# A nanobody against a GIY-YIG domain-containing protein

A tyrosine on a β-strand is the landmark of this site on the target, a GIY-YIG domain-containing protein from Bacteroidota. Around it, strands and helices offer a mix of hydrophobic and polar side chains. All structures and binding effects described here are computed, not measured.

Target sequence: MAFCIYIILSLKDNSFYKGFTENPNSRIIAHNNGESKFTSSKTPWYFVYLEEMPSKREALIRERGLKKYSHLQINQLINSPKNELLKIDSRKGSEKI

Starting nanobody: EVQLVESGGGLVQPGGSLTLSCAASGFTITSYIMAWYRQAPGKKRELVAGIDILGNKQYMDSVKGRFTISRDNAKNSVYLQMNSLRAEDTAVYYCARLVFDKRKPGLVKHWGQGTLVTVSS

This is the structural model for those sequences.
């Protein structure tokens, strides 16, 4: 099972929250159902960054580092090749006529 | 070229239903957060519903249980099913693609032209 580091965006106030999980789909549902005290007042939340980590230890180290990033640094990270959410797109040559 | 074309708006009585459609071209809708916003006269544009890249859906409180966002990936289209419509739902509804630009802090929203929904008896 892969651990994922993630960043979610509040569309209520455009703030970011950083965390890690083994199950991104269930984690975002929990956040948006108000099951975390740190995020319940700022629903709705949406994923903006996802990165698979080789271990829980590496995920914890990464999360701690990400909590120090500025908003500009987060925007740059979201647009970087490390963002596994954004790797899917324009390489879909199979979408030919 | 990125295009979003909304359709399905119209005049409807309170309690009625409408389905809004957003046909997207120039990008794949599953690669972005897609959302519906609305703007009533004299009001700020507000988020109604969104669907993220992983397919998770969220709604503003006043429409929860009445509105449903969905997407059809084969048609590259996003929908908003609107049931139990009320007068306060009267607005221009916009489809949006949400993008983070590495050169600009914050979220960039790419809008369609909008479709008018009027709820009136």
């Amino acid at each position: 099972m892969a651990f994922c580091i993630y960043i979610i965006l509040s569309l209520k106030d455009n703030s970011f929250y950083k965390g890690f999980t083994e199950n991104p789909n269930s984690r975002i549902i929990a956040h948006n159902n108000g099951e975390s005290k740190f995020t319940s007042s700022k629903t709705p939340w949406y994923f903006v960054y996802l990165e698979e980590m080789p271990s829980k230890r590496e995920a914890l180290i990464r999360e701690r580092g990400l909590k120090k990033y500025s908003h500009l640094q987060i925007n740059q990270l979201i647009n970087s090749p490390k963002n596994e959410l954004l790797k899917i797109d324009s390489r879909k040559g199979s979408e030919k006529i | 070229e990125v295009q979003l074309v909304e359709s399905g708006g119209g005049l409807v009585q309170p309690g009625g239903s409408l389905t809004l459609s957003c046909a997207a071209s120039g990008f794949t809708i599953t690669s972005y957060i897609m959302a519906w916003y609305r703007q009533a006269p004299g009001k700020k544009r507000e988020l109604v519903a969104g669907i993220d890249i992983l397919g998770n859906k969220q709604y503003m409180d006043s429409v929860k249980g009445r509105f449903t966002i969905s997407r059809d990936n084969a048609k590259n289209s996003v929908y908003l099913q609107m049931n139990s419509l009320r007068a306060e739902d009267t607005a221009v509804y916009y489809c949006a693609r949400l993008v983070f630009d590495k050169r600009k802090p914050g979220l960039v929203k790419h809008w369609g032209q909008g479709t008018l929904v009027t709820v009136s008896s």

Residues are numbered sequentially along each chain, not by an antibody scheme. At the start, the nanobody's CDR1 and CDR2 loops meet that tyrosine, Tyr46, while CDR3 reaches target Leu9 and Asn75. Each step makes one or more substitutions in the baseline, the best nanobody so far.

## The aromatic contacts of CDR3 and CDR2

Binder Phe100, in CDR3, nestles among target Leu9, Phe16, Val48, Asn75 and Ile78, and its backbone hydrogen-bonds to Asn79. What does Phe100Gln do?

Predicted affinity is lower, so Phe100 stays. The variant has no reliable pose, but a polar amide is probably a poor replacement for a ring in this largely hydrophobic pocket.

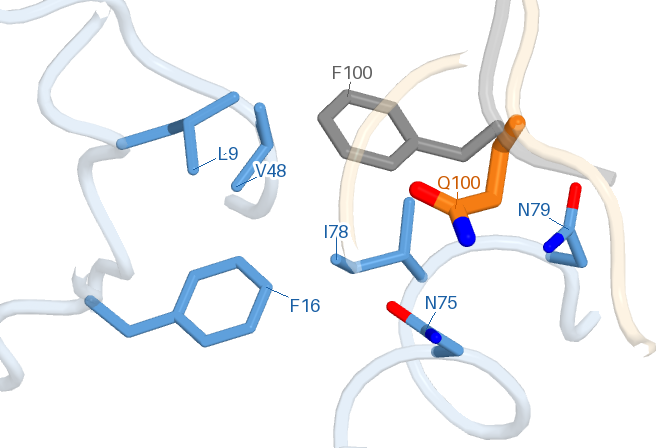
Phe100Gln, with the old side chain in gray, the new one in orange, and target residues including Leu9, Phe16 and Val48 in blue. In every panel, a dashed line is a polar contact in that particular model; some don't hold up in repeat predictions, and the text doesn't count them.

Binder Asp52, in CDR2, lies against target Tyr46, while in CDR3 Phe100 occupies its pocket and Pro105 grazes target Asn75. How does Asp52Ala + Phe100Tyr + Pro105Ala fare?

The calculation disfavors it, and the baseline stands. No dependable pose emerges. Burying a hydroxyl or removing the carboxylate could be costly, but this step cannot separate the substitutions.

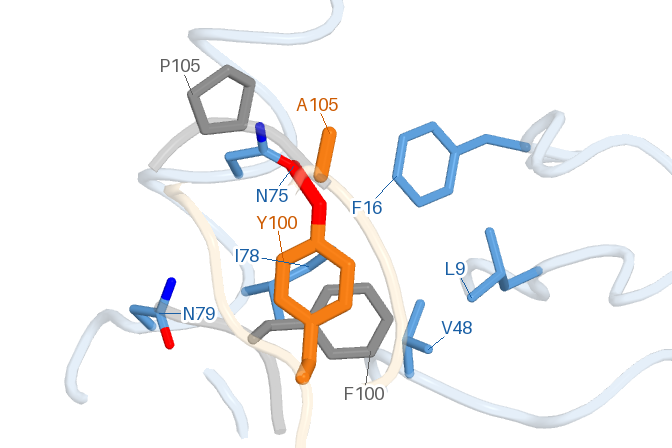
Phe100Tyr and Pro105Ala, with target Phe16, Val48, Asn75 and Ile78.

What if binder Asp52 alone changes beside target Tyr46, as Asp52Met?

Predicted affinity falls, and aspartate is retained. The variant cannot be placed with confidence, though the result suggests that a short polar group suits this spot better than a long hydrophobic one.

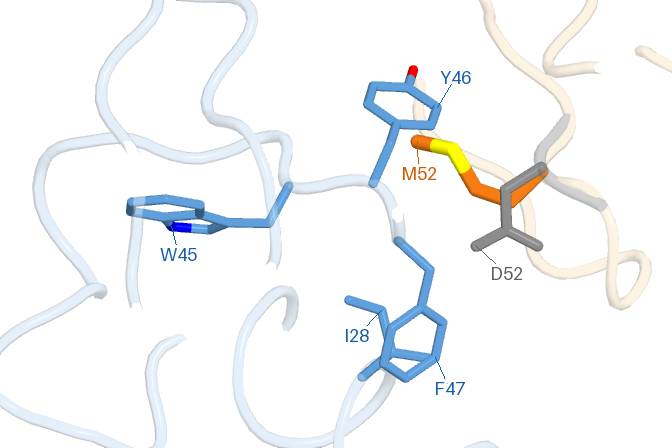
Asp52Met laid onto the earlier design's pose, near target Trp45, Tyr46 and Phe47.

Binder Leu54, in CDR2, touches target Phe47 and Leu85. What follows from Leu54Trp?

Tryptophan is disfavored by the calculation and is dropped. With no trustworthy pose to inspect, one can only infer that its rigid double ring is too bulky for this patch.

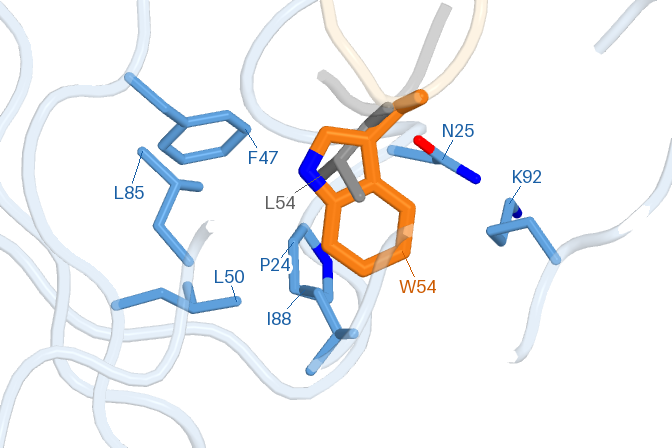
Leu54Trp among target Phe47, Leu50 and Leu85.

## Along CDR3

Binder Lys104 hydrogen-bonds through its backbone to target Asn75. Does Lys104Gln make a difference?

Predicted affinity is about the same, so lysine remains. Glutamine makes the same bond, as expected of a contact that does not use the side chain.

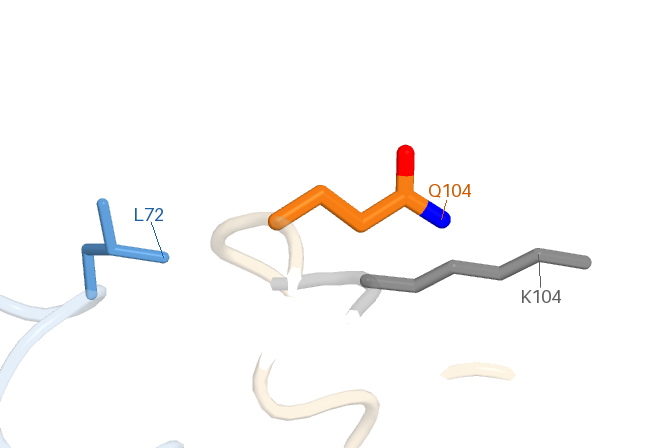
Lys104Gln near target Leu72.

Binder Leu107 rests on target Leu9. What is the effect of Leu107Pro?

Predicted affinity is higher, and this becomes the baseline. Proline keeps the Leu9 contact and adds target Asn14, while binder Met60 now meets target Pro44. The extra packing may help in this particular setting, without proline being essential.

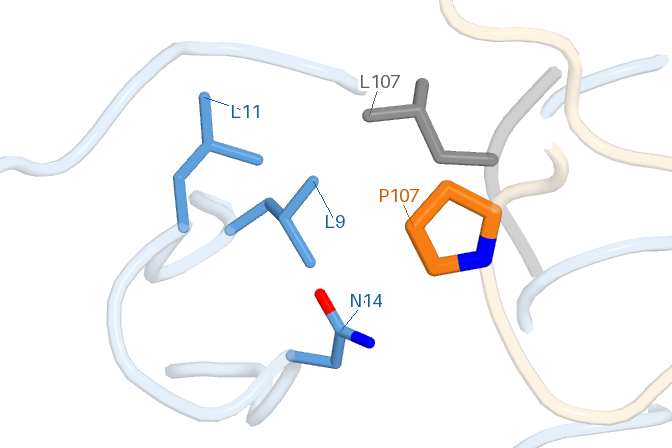
Leu107Pro with target Leu9, Leu11 and Asn14.

## CDR2 and its neighboring loops

Binder Gln58, in CDR2, sits against target Asn32, Pro44 and Tyr46, with a backbone hydrogen bond to Tyr46. How does Gln58Asn compare?

The calculation finds little difference, and glutamine stays. Asparagine preserves those contacts and adds hydrogen bonds to target Asn32 and the Trp45 backbone. Such bonds may only repay the cost of taking polar groups out of water.

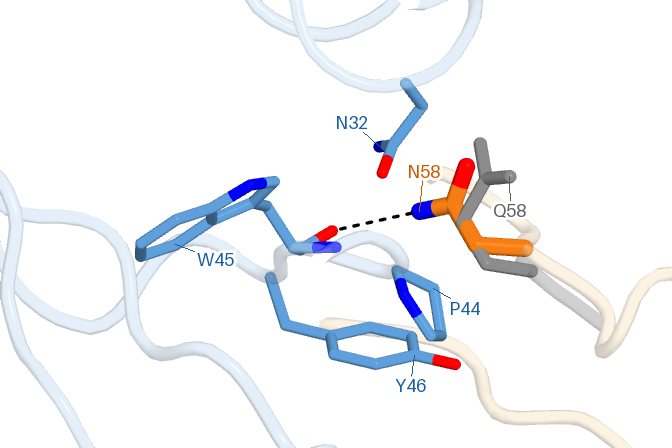
Gln58Asn beside target Asn32, Pro44, Trp45 and Tyr46.

Binder Ile53, also in CDR2, contacts target Leu85, and its backbone hydrogen-bonds to Ser90. What happens with Ile53Pro?

Predicted affinity is far higher, and proline is carried forward. It still touches Leu85, but the Ser90 bond disappears, and binder Leu47 and Met60 leave target Pro44. These contacts do not explain the gain. Proline restricts backbone rotation and may hold CDR2 in a suitable shape.

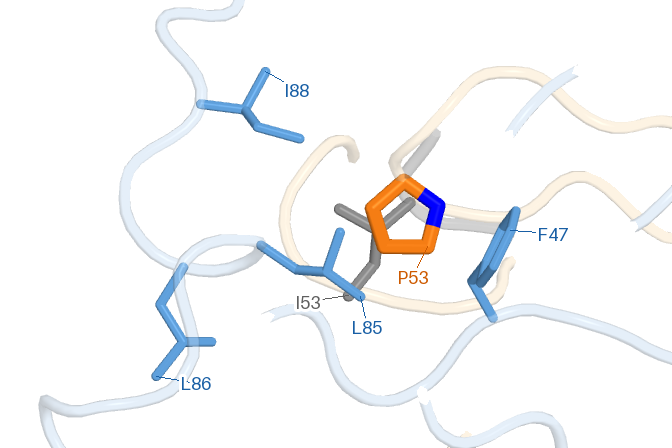
Ile53Pro with target Phe47, Leu85, Leu86 and Ile88.

Binder Ser31, in CDR1, only brushes target Leu85 and Leu86, while Gly55 in CDR2 and Lys109 in CDR3 have no consistent partner. What comes of Ser31Ile + Gly55Leu + Lys109Arg?

The calculation favors the set, and all three join the baseline. Ile31 lies against target Leu86, Leu55 meets target Gly93, and Arg109 hydrogen-bonds to target Asn14. Binder Leu47 regains target Pro44, and the backbone of binder Gly106 bonds to target Asn75. A broader interface is the likely reason, though no single substitution can take the credit.

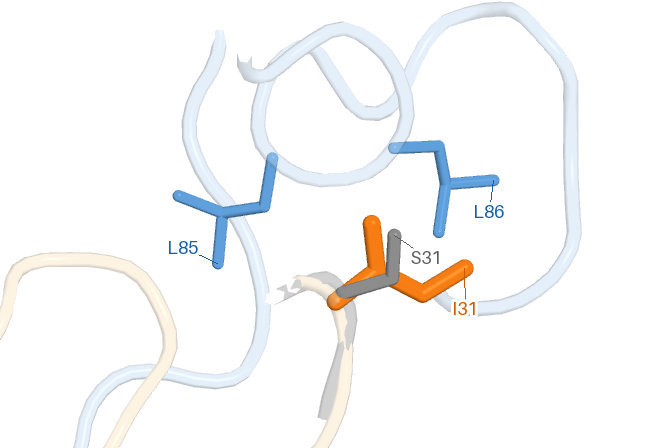
Ser31Ile next to target Leu85 and Leu86.

## Across the CDR loops

Binder Ile31 now touches target Leu86, Phe100 sits in its pocket, and the Lys104 backbone bonds to target Asn75. Where does Ile31Val + Phe100His + Lys104Asp lead?

It lowers predicted affinity and is set aside. All three positions keep their contacts, and His100 adds a hydrogen bond to Asn75. The backbone of binder Pro105 gains a bond to target His71, while binder Thr19 loses target Ile97. A more polar ring may suit the pocket less well, in line with Phe100Gln, but the other substitutions could contribute.

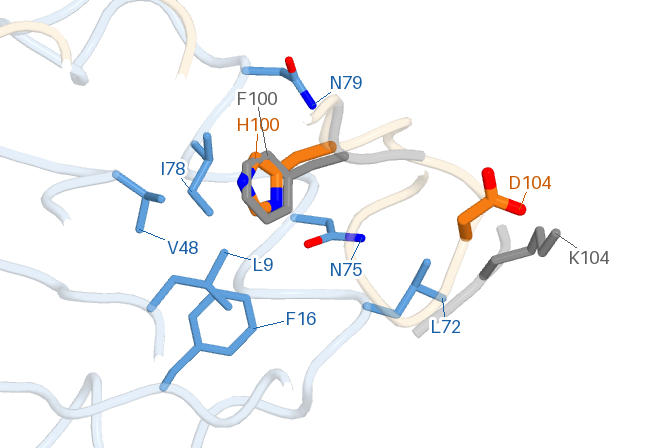
Phe100His and Lys104Asp, with target Phe16, Val48, Leu72 and Asn75.

Binder Ile33, in CDR1, leans on target Tyr46. Binder Asp52 now contacts target Tyr46 and Phe47 and hydrogen-bonds to the latter's backbone, while Arg103 in CDR3 skims target Leu72. How does Ile33Tyr + Asp52Ser + Arg103Ile turn out?

Predicted affinity is far lower, and none is kept. No reliable pose is found. Crowding at Tyr46 or loss of aspartate's hydrogen bond is plausible, but neither is isolated here.

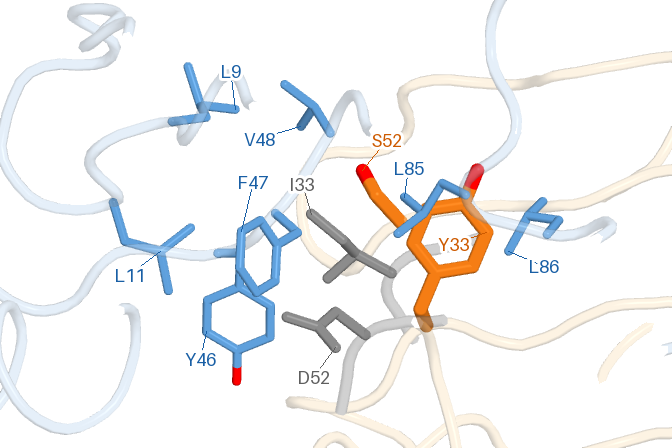
Ile33Tyr and Asp52Ser around target Tyr46, Phe47 and Val48.

Binder Ile31 and Ile33 meet target Leu86 and Tyr46 respectively, and the backbone of Gly106, in CDR3, bonds to target Asn75. What about Ile31Leu + Ile33Asn + Gly106Glu?

The calculation strongly disfavors it, leaving the baseline intact. The pose is uncertain, as is the cause. Asparagine may give up useful hydrophobic packing on Tyr46, or glutamate may put a charge where CDR3 cannot accommodate it.

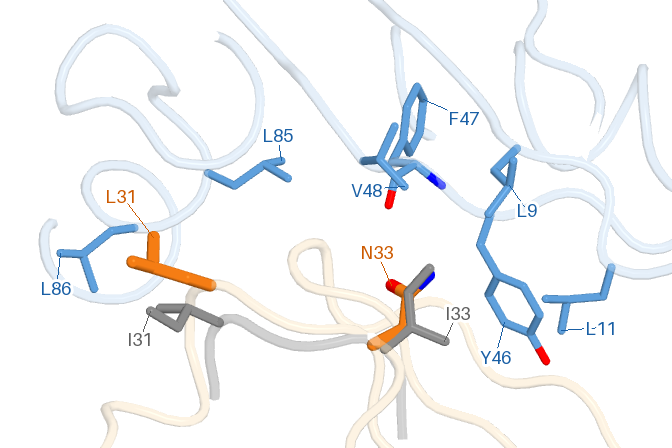
Ile33Asn and Ile31Leu, with target Tyr46, Leu85 and Leu86.

Binder Gln58 still spans target Asn32, Pro44 and Tyr46. What does Gln58Val bring?

Predicted affinity drops sharply, so glutamine remains. The variant has no convincing pose. Since asparagine is tolerated, the position probably suits a polar amide better than a branched hydrocarbon.

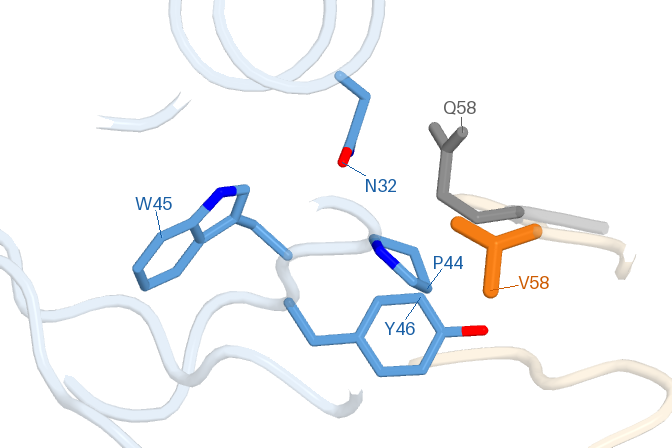
Gln58Val beside target Asn32, Pro44 and Tyr46.

## Loop contacts with the target's helices and strands

Binder Pro105, in CDR3, makes only glancing contact with target His71, Leu72 and Asn75. Does Pro105Val change the prediction?

Predicted affinity holds roughly level, and valine is not adopted. It settles against His71 and Leu72, but binder Thr19 loses target Ile97, so gain and loss may cancel.

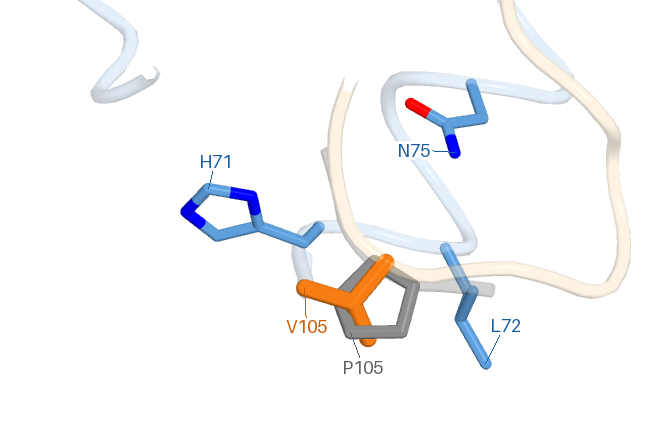
Pro105Val facing target His71, Leu72 and Asn75.

Back in CDR2, binder Leu54 lies on target Phe47 and Leu85. How does Leu54Met fare?

The calculation has no clear preference, so leucine stays. Methionine keeps both contacts and reaches target Leu50, and binder Asp72 gains a hydrogen bond to target Ser94. A flexible chain near leucine's size apparently fits more easily than tryptophan.

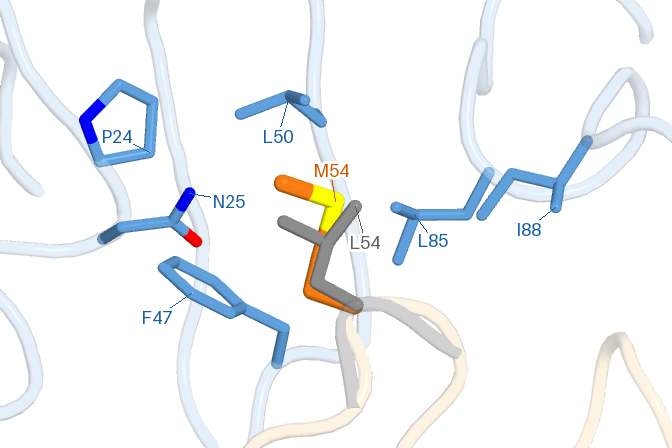
Leu54Met among target Phe47, Leu50 and Leu85.

Binder Pro107, in CDR3, touches target Leu9 and Asn14. What happens when Pro107Leu restores the starting residue?

Predicted affinity is essentially unchanged, and proline is retained. Leucine only grazes target Leu9, Leu11 and Asn14, and binder Leu47 loses target Pro44. Proline's earlier advantage seems to depend on the rest of the nanobody, which has since changed.

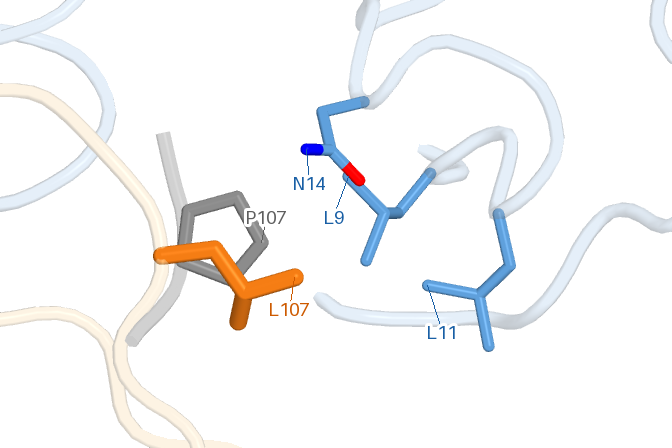
Pro107Leu with target Leu9, Leu11 and Asn14.

Binder Lys102, in CDR3, now rests against target Gln76. What is the effect of Lys102Pro?

It is neither favored nor disfavored by the calculation, and lysine stays. Proline keeps the contact and adds a backbone hydrogen bond to Gln76, while binder Thr19 loses target Ile97. The positive charge appears dispensable here.

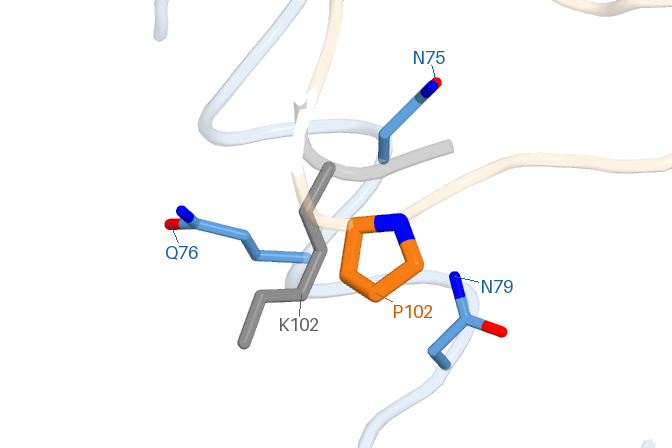
Lys102Pro near target Asn75, Gln76 and Asn79.

Binder Thr30, in CDR1, touches target Ser90, Leu54 covers target Phe47 and Leu85, and the Gly106 backbone bonds to target Asn75. What results from Thr30His + Leu54Ile + Gly106Asn?

Predicted affinity is much as before, and the baseline stands. His30 contacts target Ile88 and Ser90 and bonds to the Ile88 backbone, Ile54 keeps only Phe47, and Asn106 trades the Asn75 bond for packing against target Asn14. The backbones of binder Arg71 and Pro105 gain bonds to target Glu95 and His71 respectively, while binder Arg109 loses its bond to Asn14. These changes may offset one another.

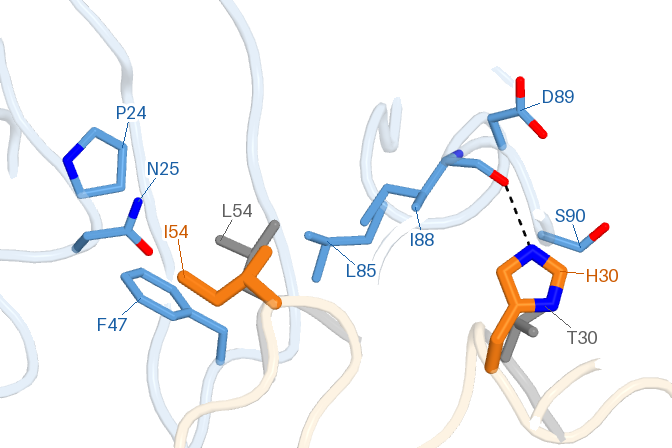
Leu54Ile and Thr30His, with target Phe47, Leu85, Ile88 and Ser90.

## The whole interface

The best design overall carries Ser31Ile + Ile53Pro + Gly55Leu + Leu107Pro + Lys109Arg. Its predicted affinity is far higher than the starting nanobody's, and its interface is modelled with confidence. It also engages the target's C-terminal loop, where binder Lys57 forms a salt bridge with target Glu95, and framework Thr19 and Tyr79 meet target Ile97.

Final nanobody: EVQLVESGGGLVQPGGSLTLSCAASGFTITIYIMAWYRQAPGKKRELVAGIDPLLNKQYMDSVKGRFTISRDNAKNSVYLQMNSLRAEDTAVYYCARLVFDKRKPGPVRHWGQGTLVTVSS

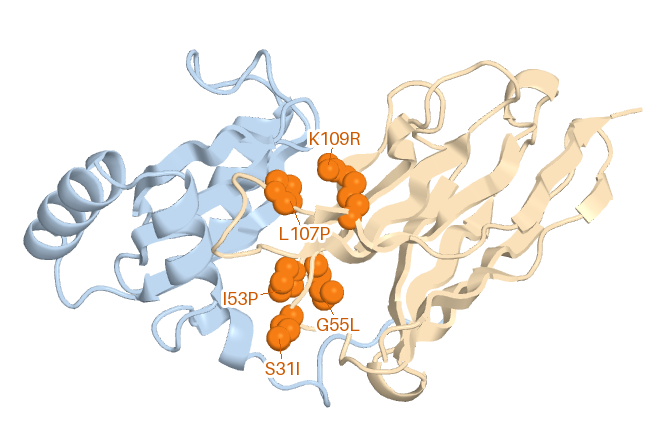
The final complex, with the target in pale blue, the binder in pale orange and the side chains that differ from the start as orange spheres.

The predictions favor a binder with phenylalanine at position 100, filling the pocket lined by target Leu9, Phe16, Val48 and Ile78. Around target Tyr46, they favor aspartate at 52 and an amide at 58, and probably isoleucine at 33, although that residue changes only in combinations. Beside target Leu85, they favor proline at 53, the substitution with the largest predicted gain, and a medium-sized hydrophobic side chain at 54. Binder Ile31, Leu55 and Arg109 are favored as a group, while positions 102, 104, 105 and, in the final setting, 107 tolerate the single substitutions tried.

The calculations argue against a polar side chain at binder position 100, methionine at 52, tryptophan at 54 and valine at 58. They also show that an added hydrogen bond or packing contact does not by itself mean higher predicted affinity.